Engineer: The target is the death on curing protein from Selenomonadaceae: MNVEYSVQLLLTDILQFHSDLEGSEIPVGEGVRDIALLEAAVNAPFQTFGGEDLFPELHEKAARLCYGIANNHAFIDGNKRTAVHAMEMFLLLNEKTLECTDDELENIILGVAEGSISYEKMACWIKEHI

A nanobody is modelled against a patch of its helices and loops, starting from this sequence: QVQLVETGGGLVQPGGSLRLSCAASGFTFSNADFGWARQVPGKGLEWVSYIDMYGSTLYQDSVKGRFTISRDNAKSTVYLQMNSLKPEDTAVYYCATWLYENPSSYGHPSWGQGTQVTVSS

In silico complex, binder last:
């Protein structure tokens, strides 16, 4: 049964995900370069325009969240890993699990971060793997 | 102060083309997302197209394949190329922006003044 509306992650959730990476086996450096950009990335999936959601579907919201965190450089280090984790947790919170290999996930996030993969392409990819 | 000025509207025959321009000032253009919306007289506002700061685009189904949004960071300008125009595209077209520096703007874009597009024989 699909959820009729998406549950949003909070700015504090994203900060916690990054903090968890600081203590991991392959830690990221500490620090937030620009908290306002991070807040924007968290809220962008829920934007409306002309009274309609710009990203109405779960996979679209997940793509926009990941894309925003990976590319806005709000953290000094670990933006890609934080983006992937945030996407996975957002999907999980909304009762979906991303089904792909580690190599597939790495390739898609690298493409997103370097600009070769749009959020539309990212959204289609997520739809195919949830 | 955020300022968006739309130009390029006018009268065009069905099947024709127009290119709208939105000149932006008063903020860091490259840190902003942009969109076009339109309002038919007596009807609500309808979003048309959206482009993020990285150049990724979205289109409303009714305009896909006919309209193209683009941005030129060097000129601080957003464009909407409108091809294969139909009478149903007649509306006032507004440019809108969301600034990454101001997170509250993601629910409340800043708007331009609008430009009239009329598609009629």
């Amino acid at each position: 049964m699909n959820v009729e509306y998406s549950v949003q992650l909070l700015l504090t959730d994203i900060l916690q995900f990054h903090s968890d990476l600081e203590g991991s086996e392959i830690p990221v450096g500490e620090g937030v370069r620009d908290i306002a950009l991070l807040e924007a990335a968290v809220n962008a999936p829920f934007q409306t325009f002309g009274g309609e959601d710009l990203f109405p579907e779960l996979h679209e919201k997940a793509a926009r969240l990941c894309y925003g965190i990976a590319n806005n450089h709000a953290f000094i280090d670990g933006n890609k890993r934080t983006a992937v984790h945030a996407m996975e947790m957002f999907l999980l919170l909304n009762e979906k699990t991303l089904e792909c290999t580690d190599d597939e996930l790495e390739n898609i996030i690298l493409g997103v971060a370097e600009g070769s993969i749009s959020y539309e392409k990212m959204a289609c990819w997520i739809k195919e793997h949830i | 102060q955020v300022q968006l000025v739309e130009t390029g509207g006018g009268l065009v025959q069905p099947g024709g083309s127009l290119r709208l321009s939105c000149a932006a000032s008063g903020f860091t253009f490259s840190n902003a997302d942009f969109g076009w919306a339109r309002q038919v007289p007596g009807k609500g506002l309808e979003w048309v197209s959206y482009i993020d700061m990285y150049g990724s685009t979205l289109y409303q189904d009714s305009v896909k394949g006919r309209f193209t949004i683009s941005r030129d960071n060097a000129k601080s300008t957003v464009y909407l190329q409108m091809n294969s125009l139909k009478p149903e595209d007649t509306a006032v077209y507004y440019c809108a922006t969301w600034l990454y520096e101001n997170p509250s703007s993601y629910g409340h874009p800043s708007w331009g003044q609008g430009t009239q597009v009329t598609v009629s024989s």

Analyst: Target loop residue F49 nestles among binder A37, A96, W98 and W111, while the binder's CDR2 and CDR3 loops reach the helices. Every structure and effect here comes from computational prediction, not measurement. Each mutant is compared with the reference, the best design so far.

Engineer: What do D33N and G35N do in CDR1?

Analyst: D33 forms a salt bridge with target R64, and G35 grazes target F49. Predicted affinity is far lower, with no reliable pose. Lost charge pairing or crowding could be responsible.

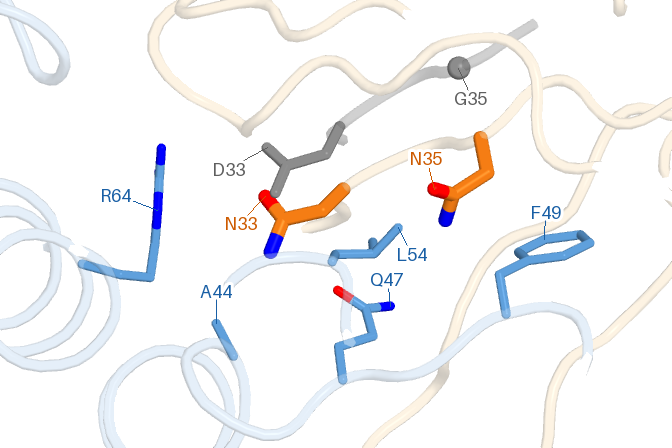
D33N and G35N near target F49 and R64, with old side chains gray, new ones orange and target residues blue. Here and below, any dashes link polar atoms that lie close in one sampled model; only those that persist from model to model count as bonds in the text.

Engineer: And T57N in CDR2?

Analyst: T57 only brushes target E120. Predicted affinity is essentially unchanged, so T57 stays. Asparagine makes no lasting contact, suggesting a peripheral position.

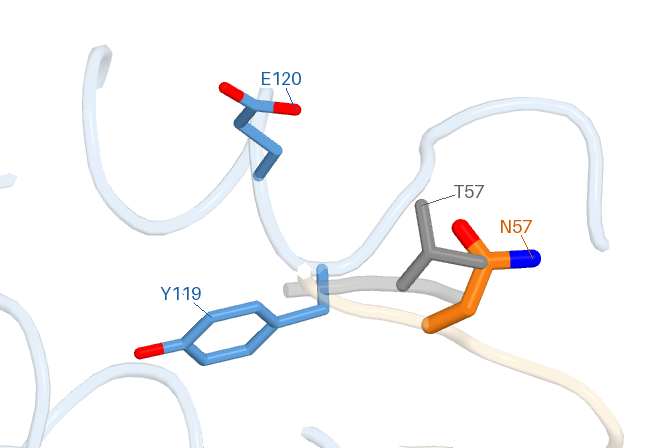
T57N near target Y119 and E120.

Engineer: Y50L in CDR2, with Y106F in CDR3?

Analyst: Y50 hydrogen-bonds to target Q47 and rests on target L54 and F55; Y106 covers target A40, A44 and Q47. The mutant has much lower predicted affinity and cannot be placed confidently. Losing Y50's ring and hydroxyl may matter, but neither mutation is isolated.

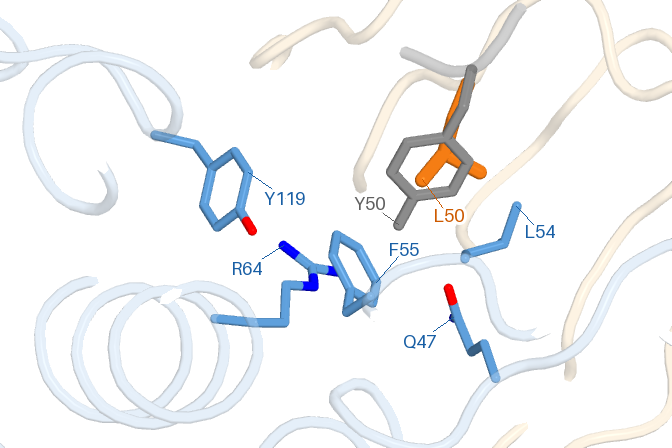
Y50L near target Q47, L54 and F55.

Engineer: How about L58Y and Y100F?

Analyst: In CDR2, L58 meets target L54, F55 and Y119; in CDR3, Y100 meets target L37 and A40. Predicted affinity is lower, and the pose is uncertain. Tyrosine may fit poorly in leucine's space, or Y100's hydroxyl may be missed.

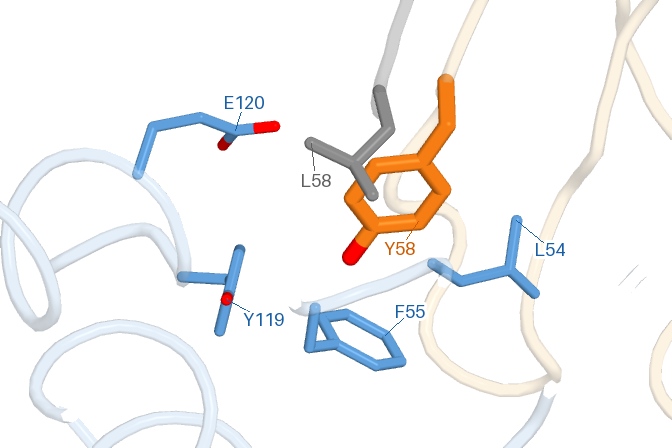
L58Y near target L54, F55 and Y119.

Engineer: D52P with S56N, both in CDR2?

Analyst: D52 lightly touches target Y67, to which S56 hydrogen-bonds. This pair gives far lower predicted affinity and no dependable pose. Proline might distort the loop, or asparagine might miss serine's bond.

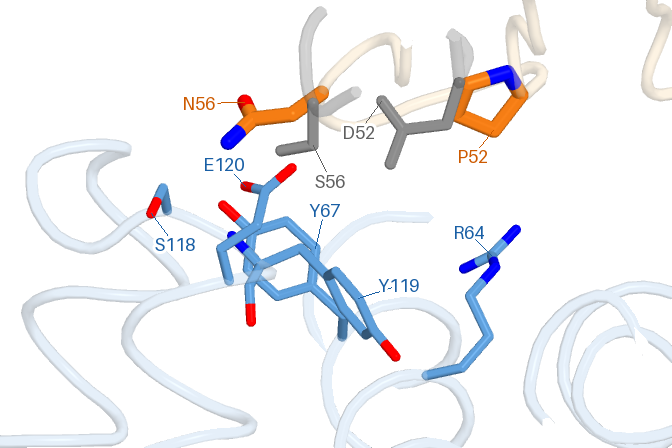
D52P and S56N near target R64 and Y67.

Engineer: What does G35Y do alone?

Analyst: G35 sits at the edge of target F49. Predicted affinity is far lower. No clear pose emerges, but a bulky ring plausibly takes the space that F49 needs.

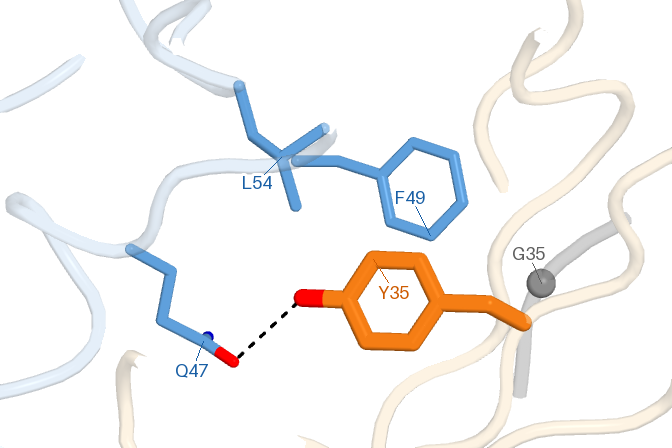
G35Y near target Q47, F49 and L54.

Engineer: N31R together with S56Y?

Analyst: N31, in CDR1, has no stable partner, and S56 bonds to target Y67. Predicted affinity is higher, making this the reference. R31 forms a salt bridge with target D34, while Y56 lies against target Y119 and E120 and hydrogen-bonds to the latter. Both longer side chains reach new partners, so either could contribute.

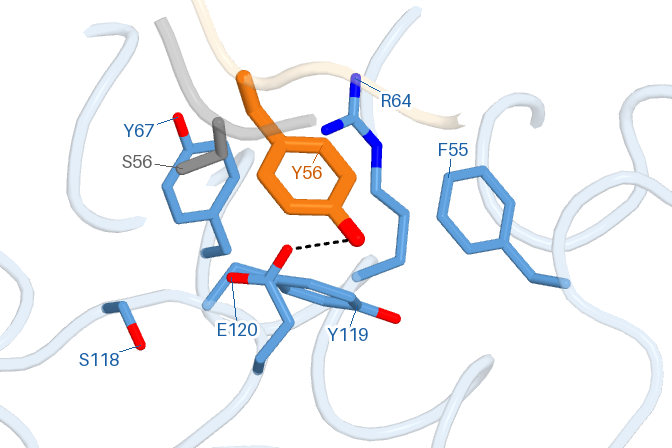
S56Y near target Y67, Y119 and E120.

Engineer: From there, Y56F, L58G and Y106M?

Analyst: Y56 has those same contacts, L58 touches target L54 and F55, and Y106 touches target A40, N43 and Q47. Predicted affinity comes out much lower, without a trustworthy pose. Removing a hydroxyl, a leucine side chain and a ring probably strips away too much contact.

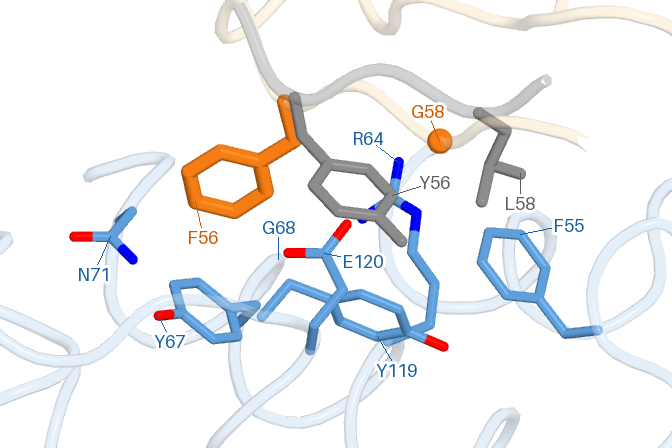
Y56F and L58G near target F55, Y119 and E120.

Engineer: S104P and Y106F, within CDR3?

Analyst: S104 makes no consistent contact; Y106 still lies on target A40, N43 and Q47. With higher predicted affinity, both mutations carry forward. P104 grazes target E39, F106 covers target E39, A40 and N43, and binder W98 gains a hydrogen bond to target Q47. Proline may steady the loop. Phenylalanine is tolerated here, which casts suspicion on Y50L in the earlier pair.

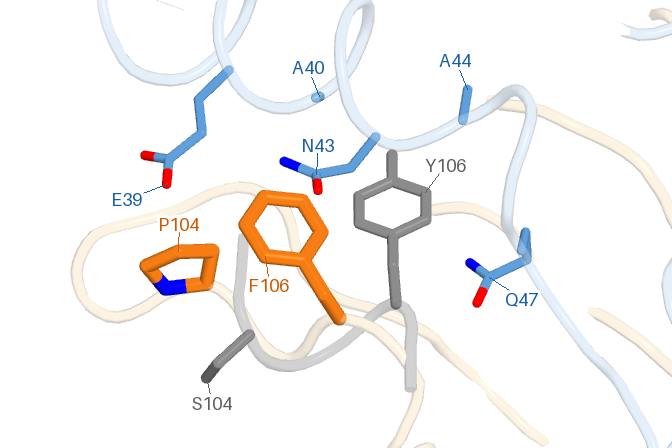
S104P and Y106F near target E39, A40 and N43.

Engineer: What about Y54H in CDR2?

Analyst: Y54 leans on target Y67, N71 and N72. Predicted affinity is higher, and H54 joins the reference. It keeps the first two contacts and hydrogen-bonds to target N72. Binder D52 gains a bond to target Y67, while binder Y50 loses its packing against target Q47. The smaller, polar ring seems to suit the neighboring asparagines.

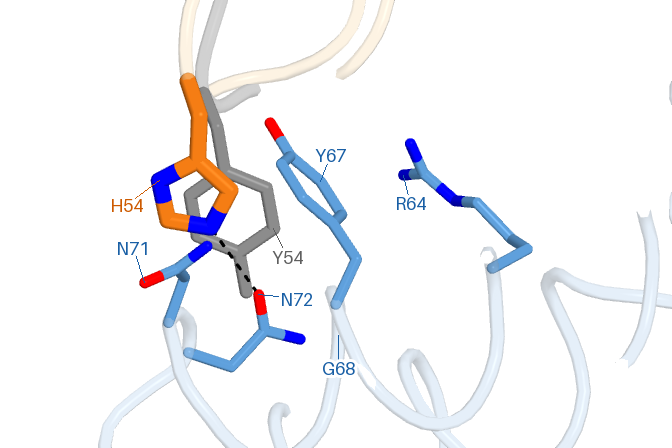
Y54H near target Y67, N71 and N72.

Engineer: G35D, Y56H and F106R?

Analyst: G35 borders target F49, Y56 engages target Y119 and E120, and F106 rests on target N43. Far lower predicted affinity follows, with no convincing pose. A charge beside the nonpolar target F49 could be costly, though the other mutations may share the blame.

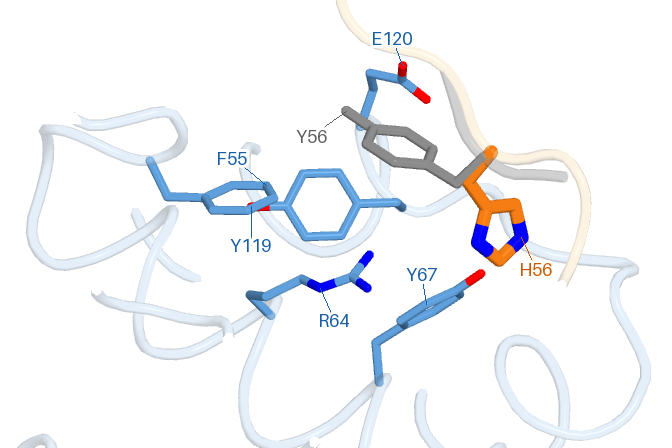
Y56H, laid onto the earlier design's pose, near target Y119 and E120.

Engineer: Y56I, with L99P and P103S in CDR3?

Analyst: Y56 contacts target Y119 and bonds to target E120; L99 and P103 have no regular partners in the reference. Predicted affinity is higher, so all three are kept. I56 fits against target Y67 and Y119, suggesting nonpolar packing can replace the hydrogen bond. P99 and S103 make no lasting contact but may reshape CDR3, where P104 now reaches target A36. Binder D52 loses its packing on target R64 and its bond to target Y67.

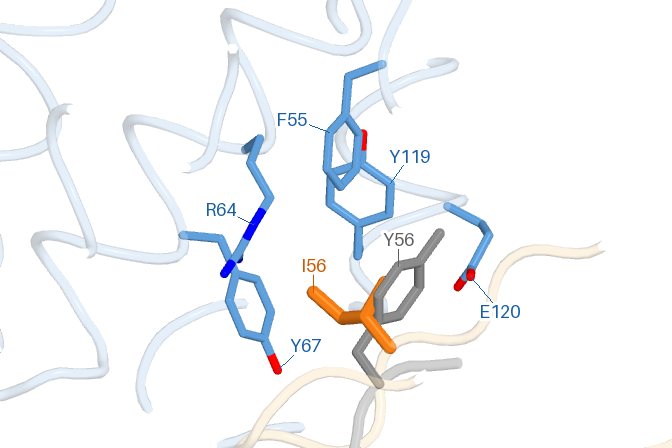
Y56I near target Y67, Y119 and E120.

Engineer: How do G35S and Y50F fare?

Analyst: G35 skims target F49, and Y50 sits against target L54. Predicted affinity is much lower, and the pose is unresolved. Even serine may be too big here, or Y50's hydroxyl may matter more than its contacts suggest.

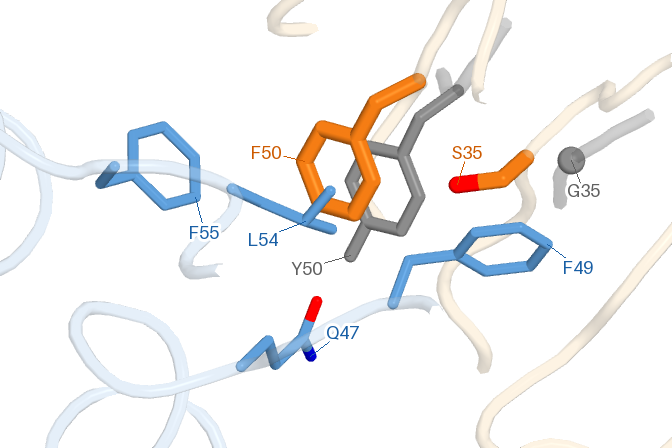
G35S and Y50F near target Q47, F49 and L54.

Engineer: D52N plus F106V?

Analyst: D52 now forms a salt bridge with target R64, and F106 spans target E39, A40 and N43. The result is far lower predicted affinity. N52 hardly reaches the arginine, and V106 retains only target N43. Binder P104 leaves target A36, and target Q47 trades a hydrogen bond with binder G107 for one with binder Y50. Lost charge and reduced helix coverage are both plausible causes.

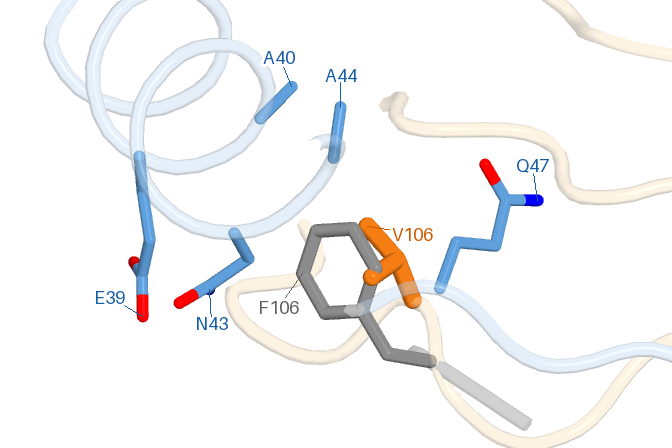
F106V near target E39, A40 and N43.

Engineer: R31S, L58W and G107T?

Analyst: R31 pairs with target D34 and touches target L37, L58 meets target L54 and F55, and G107's backbone, in CDR3, bonds to target Q47. Predicted affinity is far lower. S31 only brushes target L37, W58 shifts to target F55, R64 and Y119, and T107 loses contact. Binder P104 leaves target A36 and E39, and binder E101 nears the like-charged target D34. A salt bridge from binder D33 to target R64 and a bond from binder Y50 to target Q47 apparently cannot compensate.

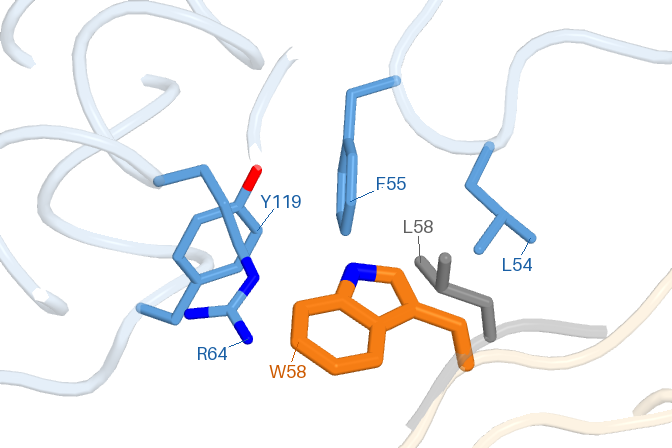
L58W near target F55, R64 and Y119.

Engineer: And H54E with G107Y?

Analyst: H54 contacts target Y67 and N71 and bonds to target N72; G107 has its backbone bond to target Q47. This mutant's predicted affinity is much lower. E54 merely grazes target N71 and N72, and Y107 has no stable contact. Binder I56 gains target R64, but binder P104 loses target A36 and E39. Glutamate probably cannot replace the ring's packing, and tyrosine may displace CDR3.

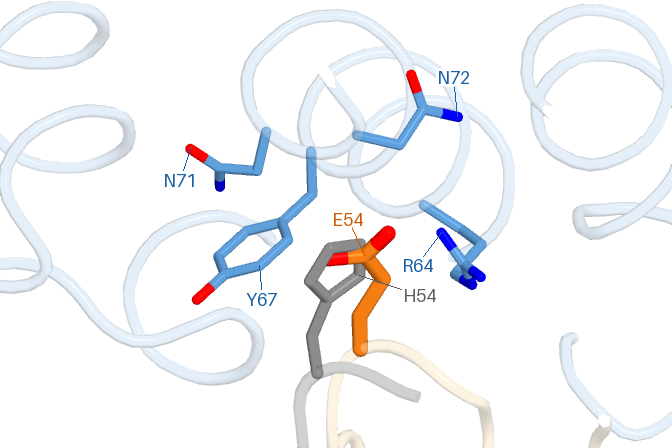
H54E near target Y67, N71 and N72.

Engineer: Which design comes out best?

Analyst: The one carrying N31R, Y54H, S56I, L99P, P103S, S104P and Y106F, with a confidently modelled interface and far higher predicted affinity than the start: QVQLVETGGGLVQPGGSLRLSCAASGFTFSRADFGWARQVPGKGLEWVSYIDMHGITLYQDSVKGRFTISRDNAKSTVYLQMNSLKPEDTAVYYCATWPYENSPSFGHPSWGQGTQVTVSS

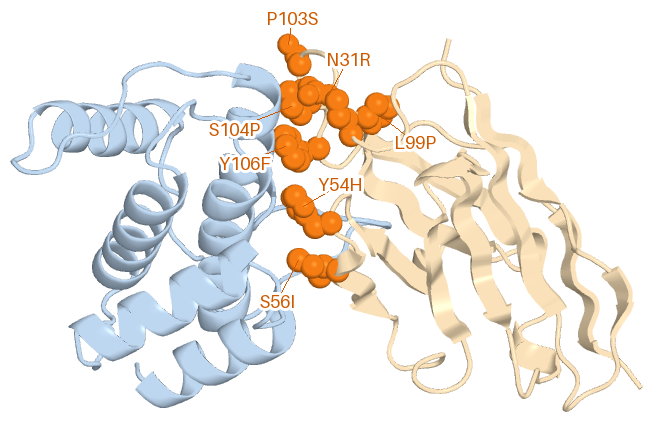
The final complex, with the target pale blue, the binder pale orange and side chains that differ from the start as orange spheres.

Engineer: So what does this target want from a binder?

Analyst: The predictions favor a nonpolar pocket for target F49, built from binder A37, W47, A96, W98 and W111, with glycine at 35. They favor complementary charges, binder R31 for target D34 and binder D52 for target R64. In CDR2, they favor Y50 and L58 against target L54, a small polar ring at 54 and a hydrophobic side chain at 56. In CDR3, P104 and an aromatic residue at 106 cover the target helix, while G107 offers its backbone to target Q47.

They argue against replacing binder G35 or G107, removing those charges, or giving up the rings at 50, 54 and 106. Most of this is inferred from combined mutations; only the gain from Y54H and the loss from G35Y can be assigned to a single change.